# Minibinder designs against a KEOPS complex Pcc1-like subunit

The target was the KEOPS complex Pcc1-like subunit from Halobacteriales.

Target sequence: MSPDGHGDADADAGVAAPADRFPHETVLDLSCDDPEAAALVATSLRQDVSRIDGGRSTAAVAREGTTVQVTIRAADLTALRAGLNTWTSLVDVADRTRRAALD

Starting binder: SIKIKIRSRFVFKVKDGEEVEVKATISIDLDEIAELSGKKEYKESREKAEKLERKNLDSLSEKELEKFASKFLLAFFVDLNN

Modelled complex:
């Protein structure tokens, strides 16, 4: 029970939402050629998380080795559609930025 | 190139308040997505996803929901059919 916002117990609104609020989940597994490419992609995508994270969806970026994972959770199919559109575009941008940086 | 594996887990509420969990997976190369971006077929596929999100799913069986989930996910990747 968190009757008030002790003002800040509700900061879990900015934390991974409970499954009953964001029941739909999509993970984008990005398999890169090498760890440096993965690191650049992850760095680019992480910059977008805080700017796009909204009340009807959330996203997180993780990297391990040559793989980057973008996890999108959404309240409904409308929010999931919007998230997939956004994040697939951002992956394309991140890859283009990475390629330009590596010459 | 970068290969993208897209794994989705949907949780649908059906009649009687039960929840049905459905999974769908597709794989595509990033270059393929970039090449498709901006094409008319790509826009039409995204509009299919918009229509699907409005469908009443309460009466669908788990198998029908699996098919729906695959269609919904594929709608982001134009008529690849493969």
């Amino acid at each position: 029970m968190s009757p008030d916002g002790h003002g800040d117990a509700d900061a879990d609104a900015g934390v991974a939402a409970p499954a009953d609020r964001f029941p739909h989940e999509t993970v984008l597994d990005l398999s890169c050629d090498d760890p440096e490419a993965a690191a650049l992609v992850a760095t680019s995508l992480r910059q977008d998380v805080s700017r796009i994270d909204g009340g009807r969806s959330t996203a997180a970026v993780a990297r391990e080795g040559t793989t980057v994972q973008v996890t999108i959770r959404a309240a409904d199919l409308t929010a999931l559609r919007a998230g997939l559109n956004t994040w697939t575009s951002l992956v394309d941008v991140a890859d283009r930025t990475r390629r330009a940086a590596l010459d | 190139s970068i290969k993208i594996k897209i794994r989705s887990r949907f949780v649908f509420k059906v009649k009687d308040g039960e929840e049905v969990e459905v999974k769908a997976t597709i794989s595509i190369d990033l270059d393929e997505i970039a090449e498709l971006s901006g094409k008319k077929e790509y826009k039409e596929s995204r509009e299919k996803a918009e229509k699907l999100e409005r469908k009443n799913l309460d009466s669908l069986s788990e198998k029908e929901l699996e098919k729906f989930a695959s269609k919904f996910l594929l709608a982001f990747f134009v008529d690849l059919n493969n």

Every structure and effect on binding described here was computed, not measured.

## Valine in place of Lys3, phenylalanine in place of Arg9, tryptophan in place of Phe12

All three swaps lay on the binder's first strand. Lys3 and Arg9 made backbone hydrogen bonds to target Ser31 and Glu25, respectively, and Arg9 also formed a salt bridge with the latter. Phe12 rested against target His24 and Leu77.

Following these swaps, predicted binding was sharply reduced. The backbone bonds survived, but the bridge disappeared and Trp12 reached only target Leu77. Removing a positive charge beside an acidic residue may have contributed.

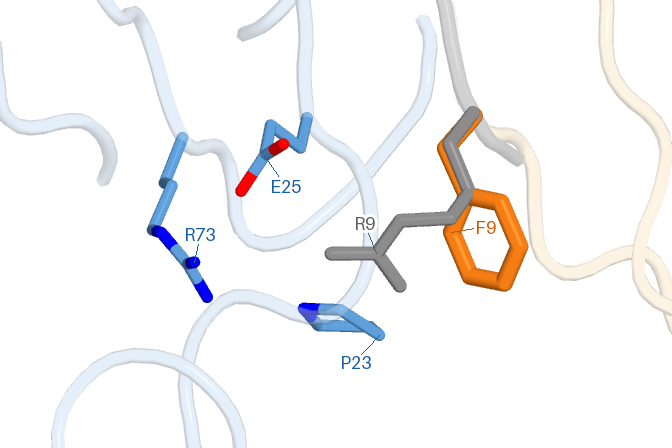
Phenylalanine in place of Arg9 near target Pro23, Glu25 and Arg73, with the old side chain gray, the new one orange and target residues blue. These views use one predicted model apiece and draw its polar contacts as dashes; some don't hold up in repeat predictions, and the text doesn't count them.

## Lysine in place of Phe10, glutamine in place of Glu50, aspartate in place of Leu52, serine in place of Glu53

Binder Phe10 nestled against target His24, Leu77 and Leu80. In the second helix, Glu50 touched target Arg81, Glu53 bridged to it and hydrogen-bonded to target Thr78, and Leu52 had no stable partner.

With these swaps, the design ended up a far weaker predicted binder. It could not be placed reliably on the target, perhaps because lysine brought a charge to a hydrophobic patch.

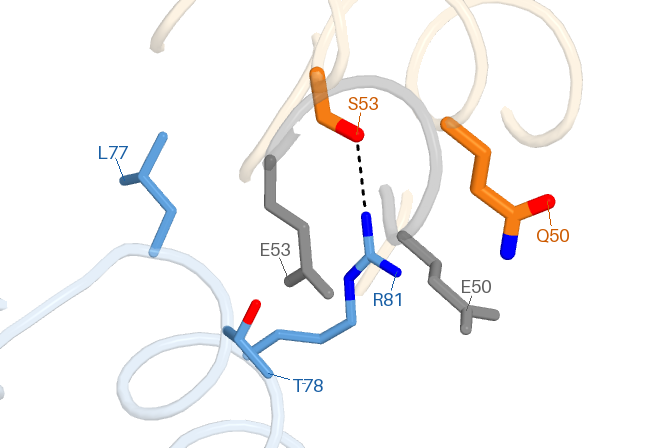
Serine in place of Glu53 and glutamine in place of Glu50, with target Leu77, Thr78 and Arg81.

## Lysine in place of Arg7, tryptophan in place of Phe12, tyrosine in place of Phe76

On the binder's strand, Arg7 lay across target Val27 and bridged to target Asp29, while Phe12 met target His24 and Leu77. Phe76, in the third helix, covered target Arg81, Leu84 and Asn85.

The combination seemed unfavorable to predicted binding. Trp12 kept both partners, and Tyr76 traded contact with target Asn85 for a hydrogen bond to target Arg81. Lys7 held only its backbone bond, suggesting that arginine's longer side chain mattered.

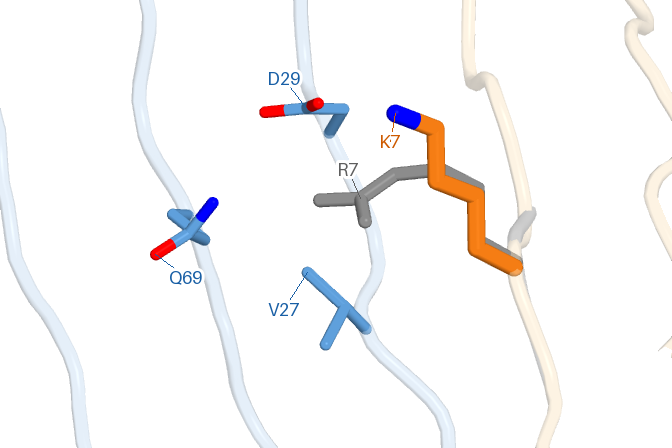
Lysine in place of Arg7, with target Val27, Asp29 and Gln69.

## Lysine in place of Arg7, alanine in place of Ser8, lysine in place of Arg46, lysine in place of Phe72

Next to binder Arg7, Ser8 hydrogen-bonded to target Thr26. From the helices, Arg46 touched target Asn85, and Phe72 pressed on target Leu77, Leu80 and Arg81.

Against the current lead, this design was computed to be far worse. Lys7 kept the salt bridge but not the packing, Ala8 lost the hydrogen bond, and Lys46 disengaged. Lys72 exchanged hydrophobic contacts for a like charge near target Arg81, a plausible major cost.

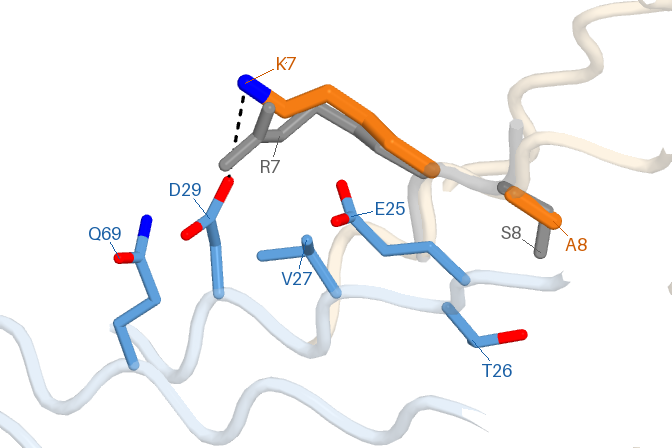
Lysine in place of Arg7 and alanine in place of Ser8, with target Thr26, Val27 and Asp29.

## Tyrosine in place of Ser1, tryptophan in place of Asp31, lysine in place of Tyr42, serine in place of Arg46

Binder Ser1 grazed target Ser31 and Asp33, and Asp31, in the first helix, bridged to target Arg99. Tyr42 had no regular partner, while Arg46 touched target Asn85.

All told, the variant was predicted to bind more weakly. Tyr1, Lys42 and Ser46 all gained hydrogen bonds, but Trp31 found no partner, and binder Phe72 and Phe76 left target Arg81. The new bonds apparently could not repay those losses.

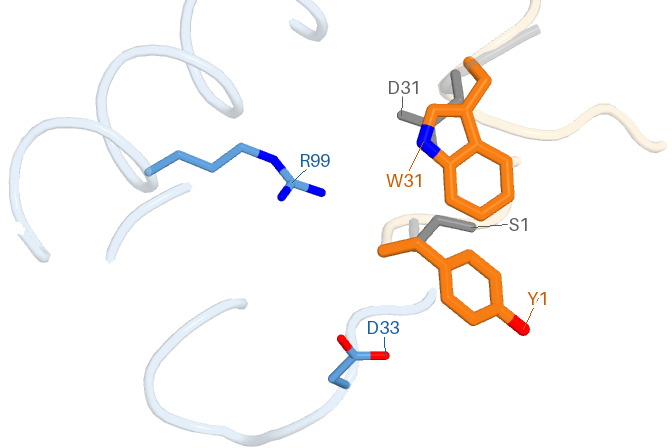
Tyrosine in place of Ser1 and tryptophan in place of Asp31, with target Asp33 and Arg99.

## Methionine in place of Arg9, leucine in place of Phe10, methionine in place of Phe12

Binder Arg9 paired with target Glu25, and the two phenylalanines shared target His24 and Leu77, with Phe10 also reaching target Leu80.

After these swaps, modelled binding fell steeply. Met9 formed no salt bridge, Leu10 touched only target Leu77, and Met12 lost steady contact. The aliphatic side chains probably covered this patch less well than rings.

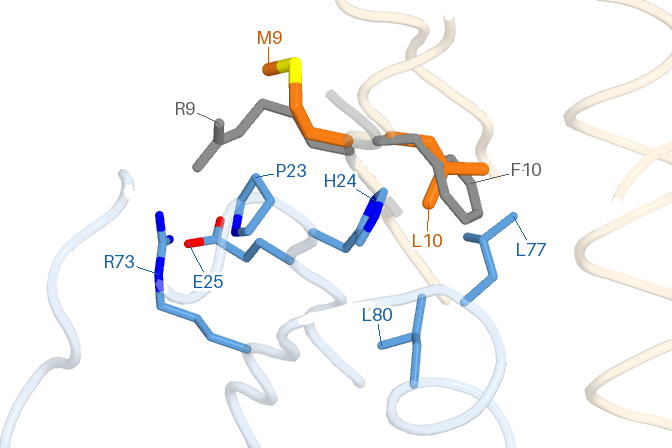
Methionine in place of Arg9 and leucine in place of Phe10, with target His24, Glu25, Leu77 and Leu80.

## Aspartate in place of Glu50, isoleucine in place of Leu57, arginine in place of Phe68

Binder Glu50 touched target Arg81. Leu57, in a loop, brushed target Leu77, on which the third helix's Phe68 rested.

These swaps left a weaker predicted binder. Asp50 gained a salt bridge to target Arg81, but Ile57 and Arg68 made no lasting contact. Withdrawing hydrophobic cover from target Leu77 was a likely cause.

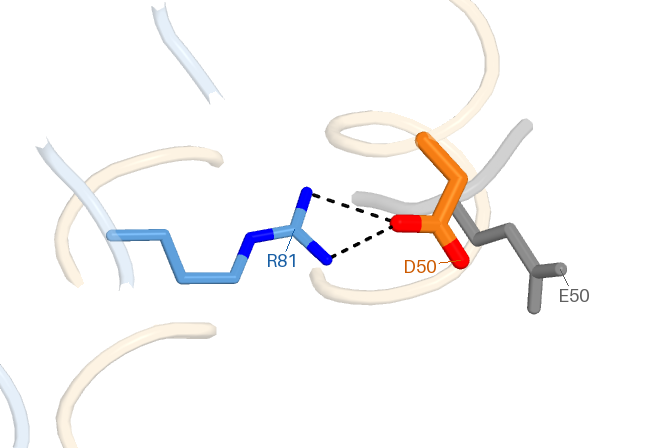
Aspartate in place of Glu50 beside target Arg81, with the old binder laid onto the new pose.

## Phenylalanine in place of Ile2, proline in place of Ile6, glutamate in place of Arg9, tryptophan in place of Phe10

Binder Ile2 sat against target Leu30, Cys32 and Asp95, and Ile6 against target Leu28. Arg9 bridged to target Glu25, and Phe10 filled the neighboring hydrophobic patch.

The set appeared highly unfavorable to computed binding, and no dependable binding mode emerged. Proline, lacking a backbone NH, may have disrupted the strand, and Glu9 would be expected to repel target Glu25.

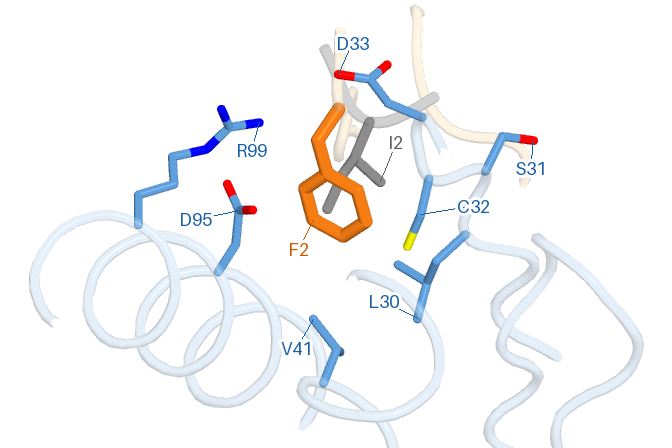
Phenylalanine in place of Ile2, with target Leu30, Cys32 and Asp95.

## Isoleucine in place of Lys3, leucine in place of Ala49, serine in place of Phe76, proline in place of Leu80

Binder Lys3 bonded to the backbone of target Ser31, Ala49 skimmed target Arg81, and Phe76 covered target Arg81, Leu84 and Asn85. The binder's Leu80, in a loop, had no stable partner.

Relative to the current lead, the design was predicted to be better, and all four swaps were carried forward. Ile3 kept the backbone bond, Ser76 touched only target Leu84, and Leu49 and Pro80 stayed unengaged. Binder Ile4 gained target Leu28. Isoleucine may have steadied the strand, but the contacts gave no clear explanation.

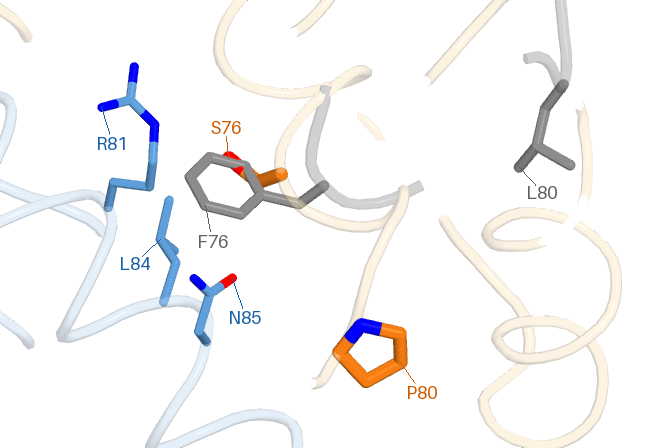
Serine in place of Phe76 and proline in place of Leu80, with target Arg81, Leu84 and Asn85.

## Proline in place of Ala34, glutamate in place of Lys67, tyrosine in place of Phe68

Of these helical binder residues, only Phe68 consistently touched the target, at Leu77.

Overall, the variant was expected to bind more strongly, and it became the current lead. Tyr68 kept that contact, while Pro34 and Glu67 added none. Binder Phe77 reached target Leu84, and Asp79 and Pro80 gained backbone hydrogen bonds as Glu53 lost its bridge to target Arg81. The benefit may therefore have been indirect.

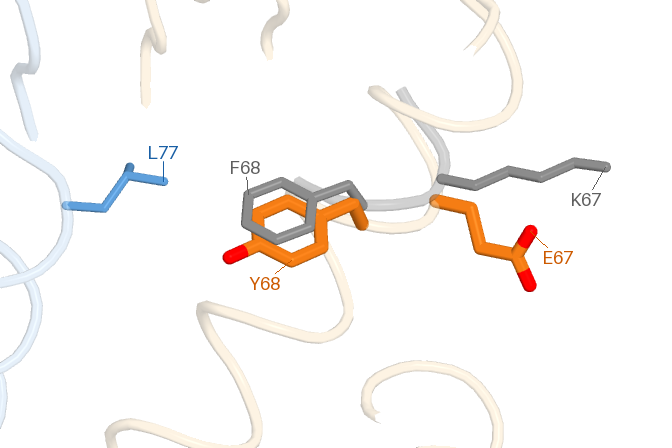
Tyrosine in place of Phe68 and glutamate in place of Lys67, with target Leu77.

## Leucine in place of Phe10, proline in place of Asp29, isoleucine in place of Val78

Binder Phe10 now touched target Leu77 and Leu80. The binder's Asp29, on its second strand, and Val78, in a loop, had no steady partners.

Following these swaps, predicted binding was reduced. Pro29 and Ile78 remained unengaged, and Leu10 again missed target Leu80, suggesting it was too small to span the patch.

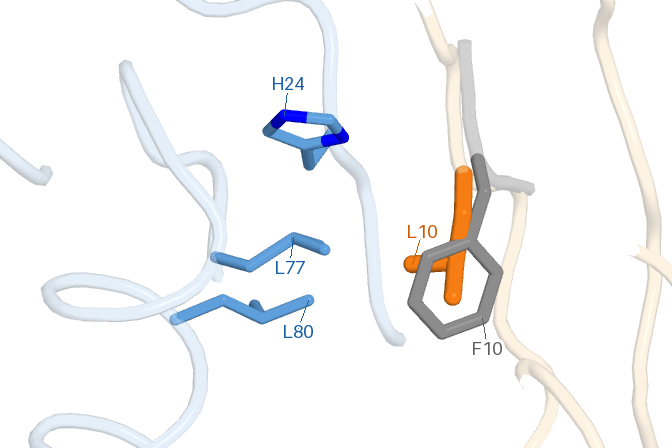
Leucine in place of Phe10, with target His24, Leu77 and Leu80.

## Glutamate in place of Lys5, glutamine in place of Arg7, tryptophan in place of Phe10

Binder Lys5 bonded to the backbone of target Asp29, whose side chain paired with binder Arg7. Phe10 spanned target Leu77 and Leu80.

With these swaps, the design became a much weaker binder in the model. Trp10 added target His24, but Gln7 offered only a hydrogen bond for the salt bridge, and Glu5 put a negative charge near target Asp29. The charge mismatch probably hurt.

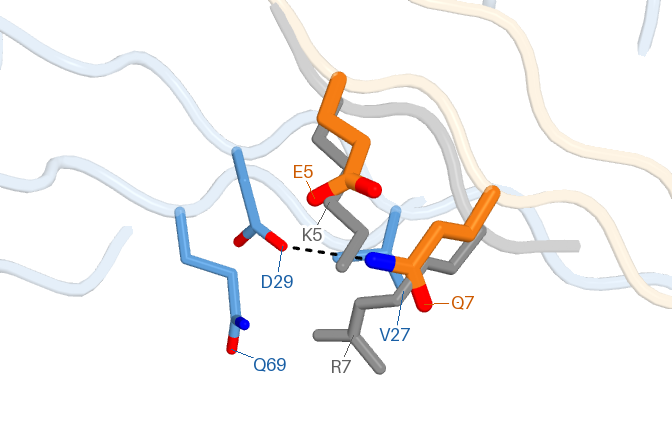
Glutamine in place of Arg7 and glutamate in place of Lys5, with target Val27, Asp29 and Gln69.

## Leucine in place of Ile3, phenylalanine in place of Arg7, alanine in place of Val11, leucine in place of Phe72

Binder Ile3 paired with target Ser31, Arg7 with target Val27 and Asp29, and Val11 with target Pro23 and His24. Phe72 lay on target Leu77, Leu80 and Arg81.

These changes seemed detrimental to predicted binding. Leu3 and Ala11 preserved their contacts, so suspicion fell on Phe7, which kept only its backbone bond, and Leu72, which lost both target leucines.

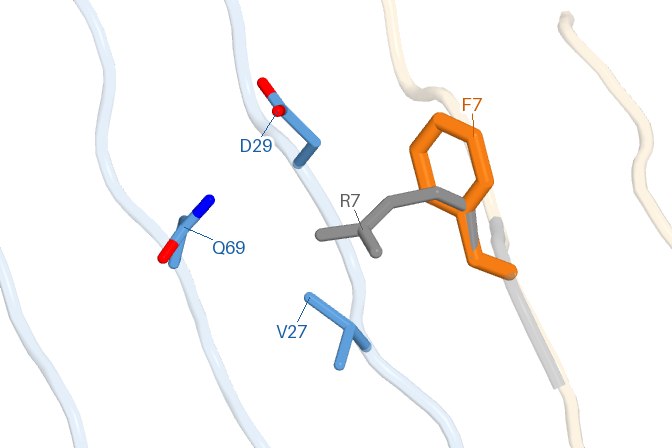
Phenylalanine in place of Arg7, with target Val27, Asp29 and Gln69.

## Lysine in place of Arg7, tryptophan in place of Phe10, glutamine in place of Val11, tyrosine in place of Phe72

Binder Arg7 engaged target Val27 and Asp29, and Val11 target Pro23 and His24. Both phenylalanines touched target Leu77 and Leu80.

Compared with the current lead, the computed result was worse. Gln11 kept its contacts and Trp10 added target His24. Tyr72 hydrogen-bonded to the target's backbone but stopped packing against target Leu77, and Lys7 no longer lay across target Val27. Lost packing possibly outweighed the gains.

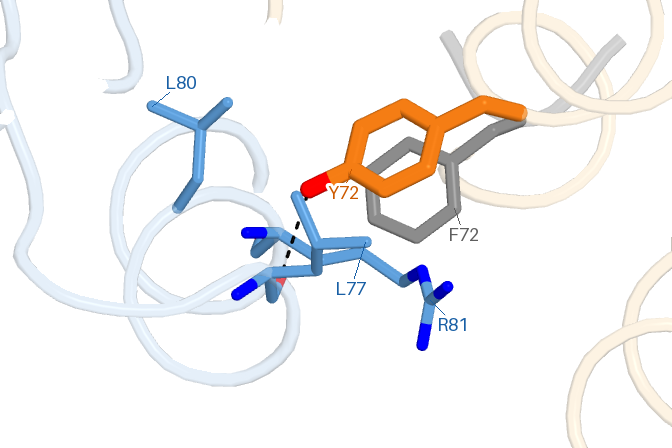
Tyrosine in place of Phe72, with target Leu77, Leu80 and Arg81.

## Methionine in place of Ile4, lysine in place of Arg9, valine in place of Leu30

Binder Ile4 touched target Leu28 and Leu30, and Arg9 bridged to target Glu25. The binder's own Leu30, in its first helix, met target Val91, Asp92 and Asp95.

All told, this variant was predicted to bind more strongly, and it took over as the current lead. Lys9 lost the bridge, and Val30 ceded target Asp92 to binder Ile33. Met4 kept both leucines and extended to Thr88 and Val91 on the target's helix. That reach was a plausible source of the gain, though never tested alone.

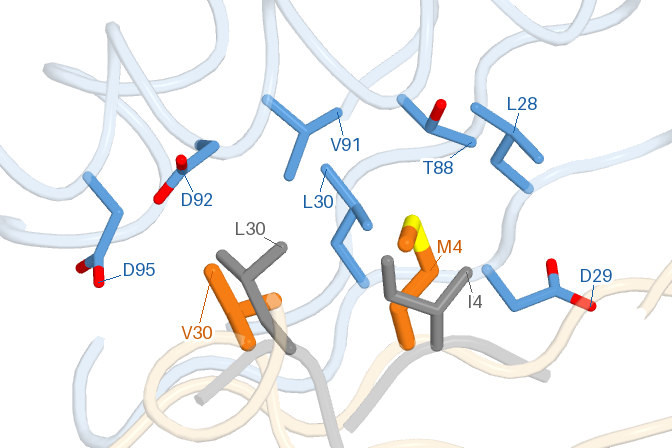
Methionine in place of Ile4 and valine in place of Leu30, with target Leu28, Leu30, Thr88 and Val91.

## Threonine in place of Ser8, arginine in place of Lys9, leucine in place of Ile26

Binder Ser8 hydrogen-bonded to target Thr26, Lys9 paired with the backbone of target Glu25, and Ile26, on the second strand, had no stable partner.

After these swaps, predicted binding was essentially unaltered, and the current lead stayed. Thr8 behaved like serine and Leu26 remained unengaged. Arg9 restored the salt bridge to target Glu25, suggesting that the bridge itself added little.

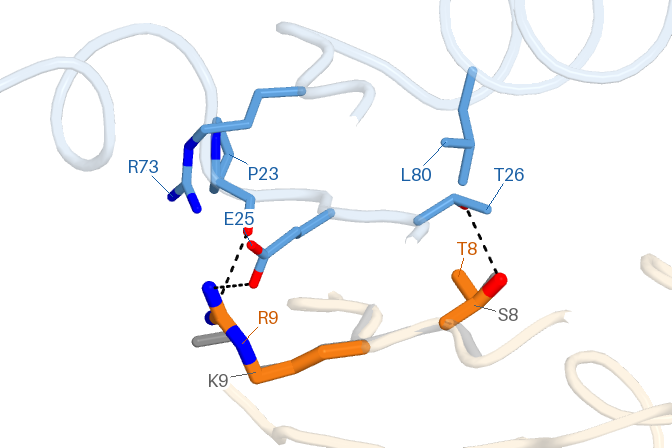
Arginine in place of Lys9 and threonine in place of Ser8, with target Glu25, Thr26 and Arg73.

## Glycine in place of Lys5, valine in place of Arg7, valine in place of Pro34

Binder Lys5 and Arg7 both engaged target Asp29, with Arg7 also covering target Val27. Pro34 grazed target Arg96.

The swaps produced a weaker predicted binder. Both backbone bonds persisted and Val34 stayed marginal, but Val7 lost the salt bridge and packing. Flexible glycine may also have loosened the strand.

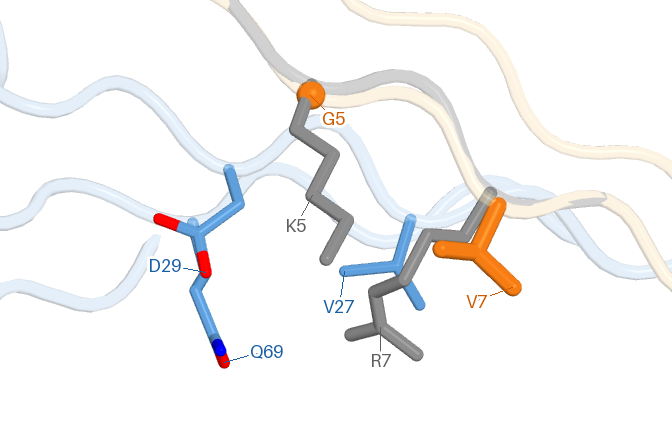
Valine in place of Arg7 and glycine in place of Lys5, with target Val27, Asp29 and Gln69.

## The best design and what the target wanted

The best design carried Ile3, Met4, Lys9, Val30, Pro34, Leu49, Glu67, Tyr68, Ser76 and Pro80. Its interface was confidently modelled, and its predicted binding far exceeded the starting binder's.

Final binder: SIIMKIRSKFVFKVKDGEEVEVKATISIDVDEIPELSGKKEYKESREKLEKLERKNLDSLSEKELEEYASKFLLASFVDPNN

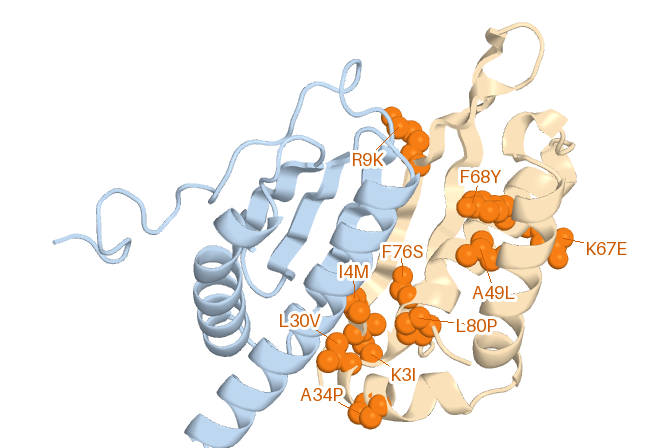
The whole final complex, with the target pale blue, the binder pale orange and side chains that differ from the start as orange spheres.

Because swaps always came in groups, preferences at single positions were inferences. The predictions favored a binder strand, positions 3 to 11, paired backbone to backbone with the target from Ser31 to His24. Along it they favored Arg7 for target Val27 and Asp29, a small hydroxyl side chain at 8 for target Thr26, and lysine or arginine at 9 beside target Glu25.

They also favored hydrophobic cover, with binder Ile2, Met4 and Ile6 over target Leu28 and Leu30, and Met4 and Val30 reaching target Val91. Target Leu77 and Leu80 were best served by phenylalanines at binder positions 10 and 72, supported by an aromatic ring at 68. Binder Asp31 supplied a salt bridge to target Arg99.

The predictions disfavored designs with charged or smaller side chains at those aromatic positions, acids facing target Glu25 or Asp29, or proline or glycine in the pairing strand. Every design that replaced binder Arg7, Phe10 or Phe72 was predicted to bind more weakly.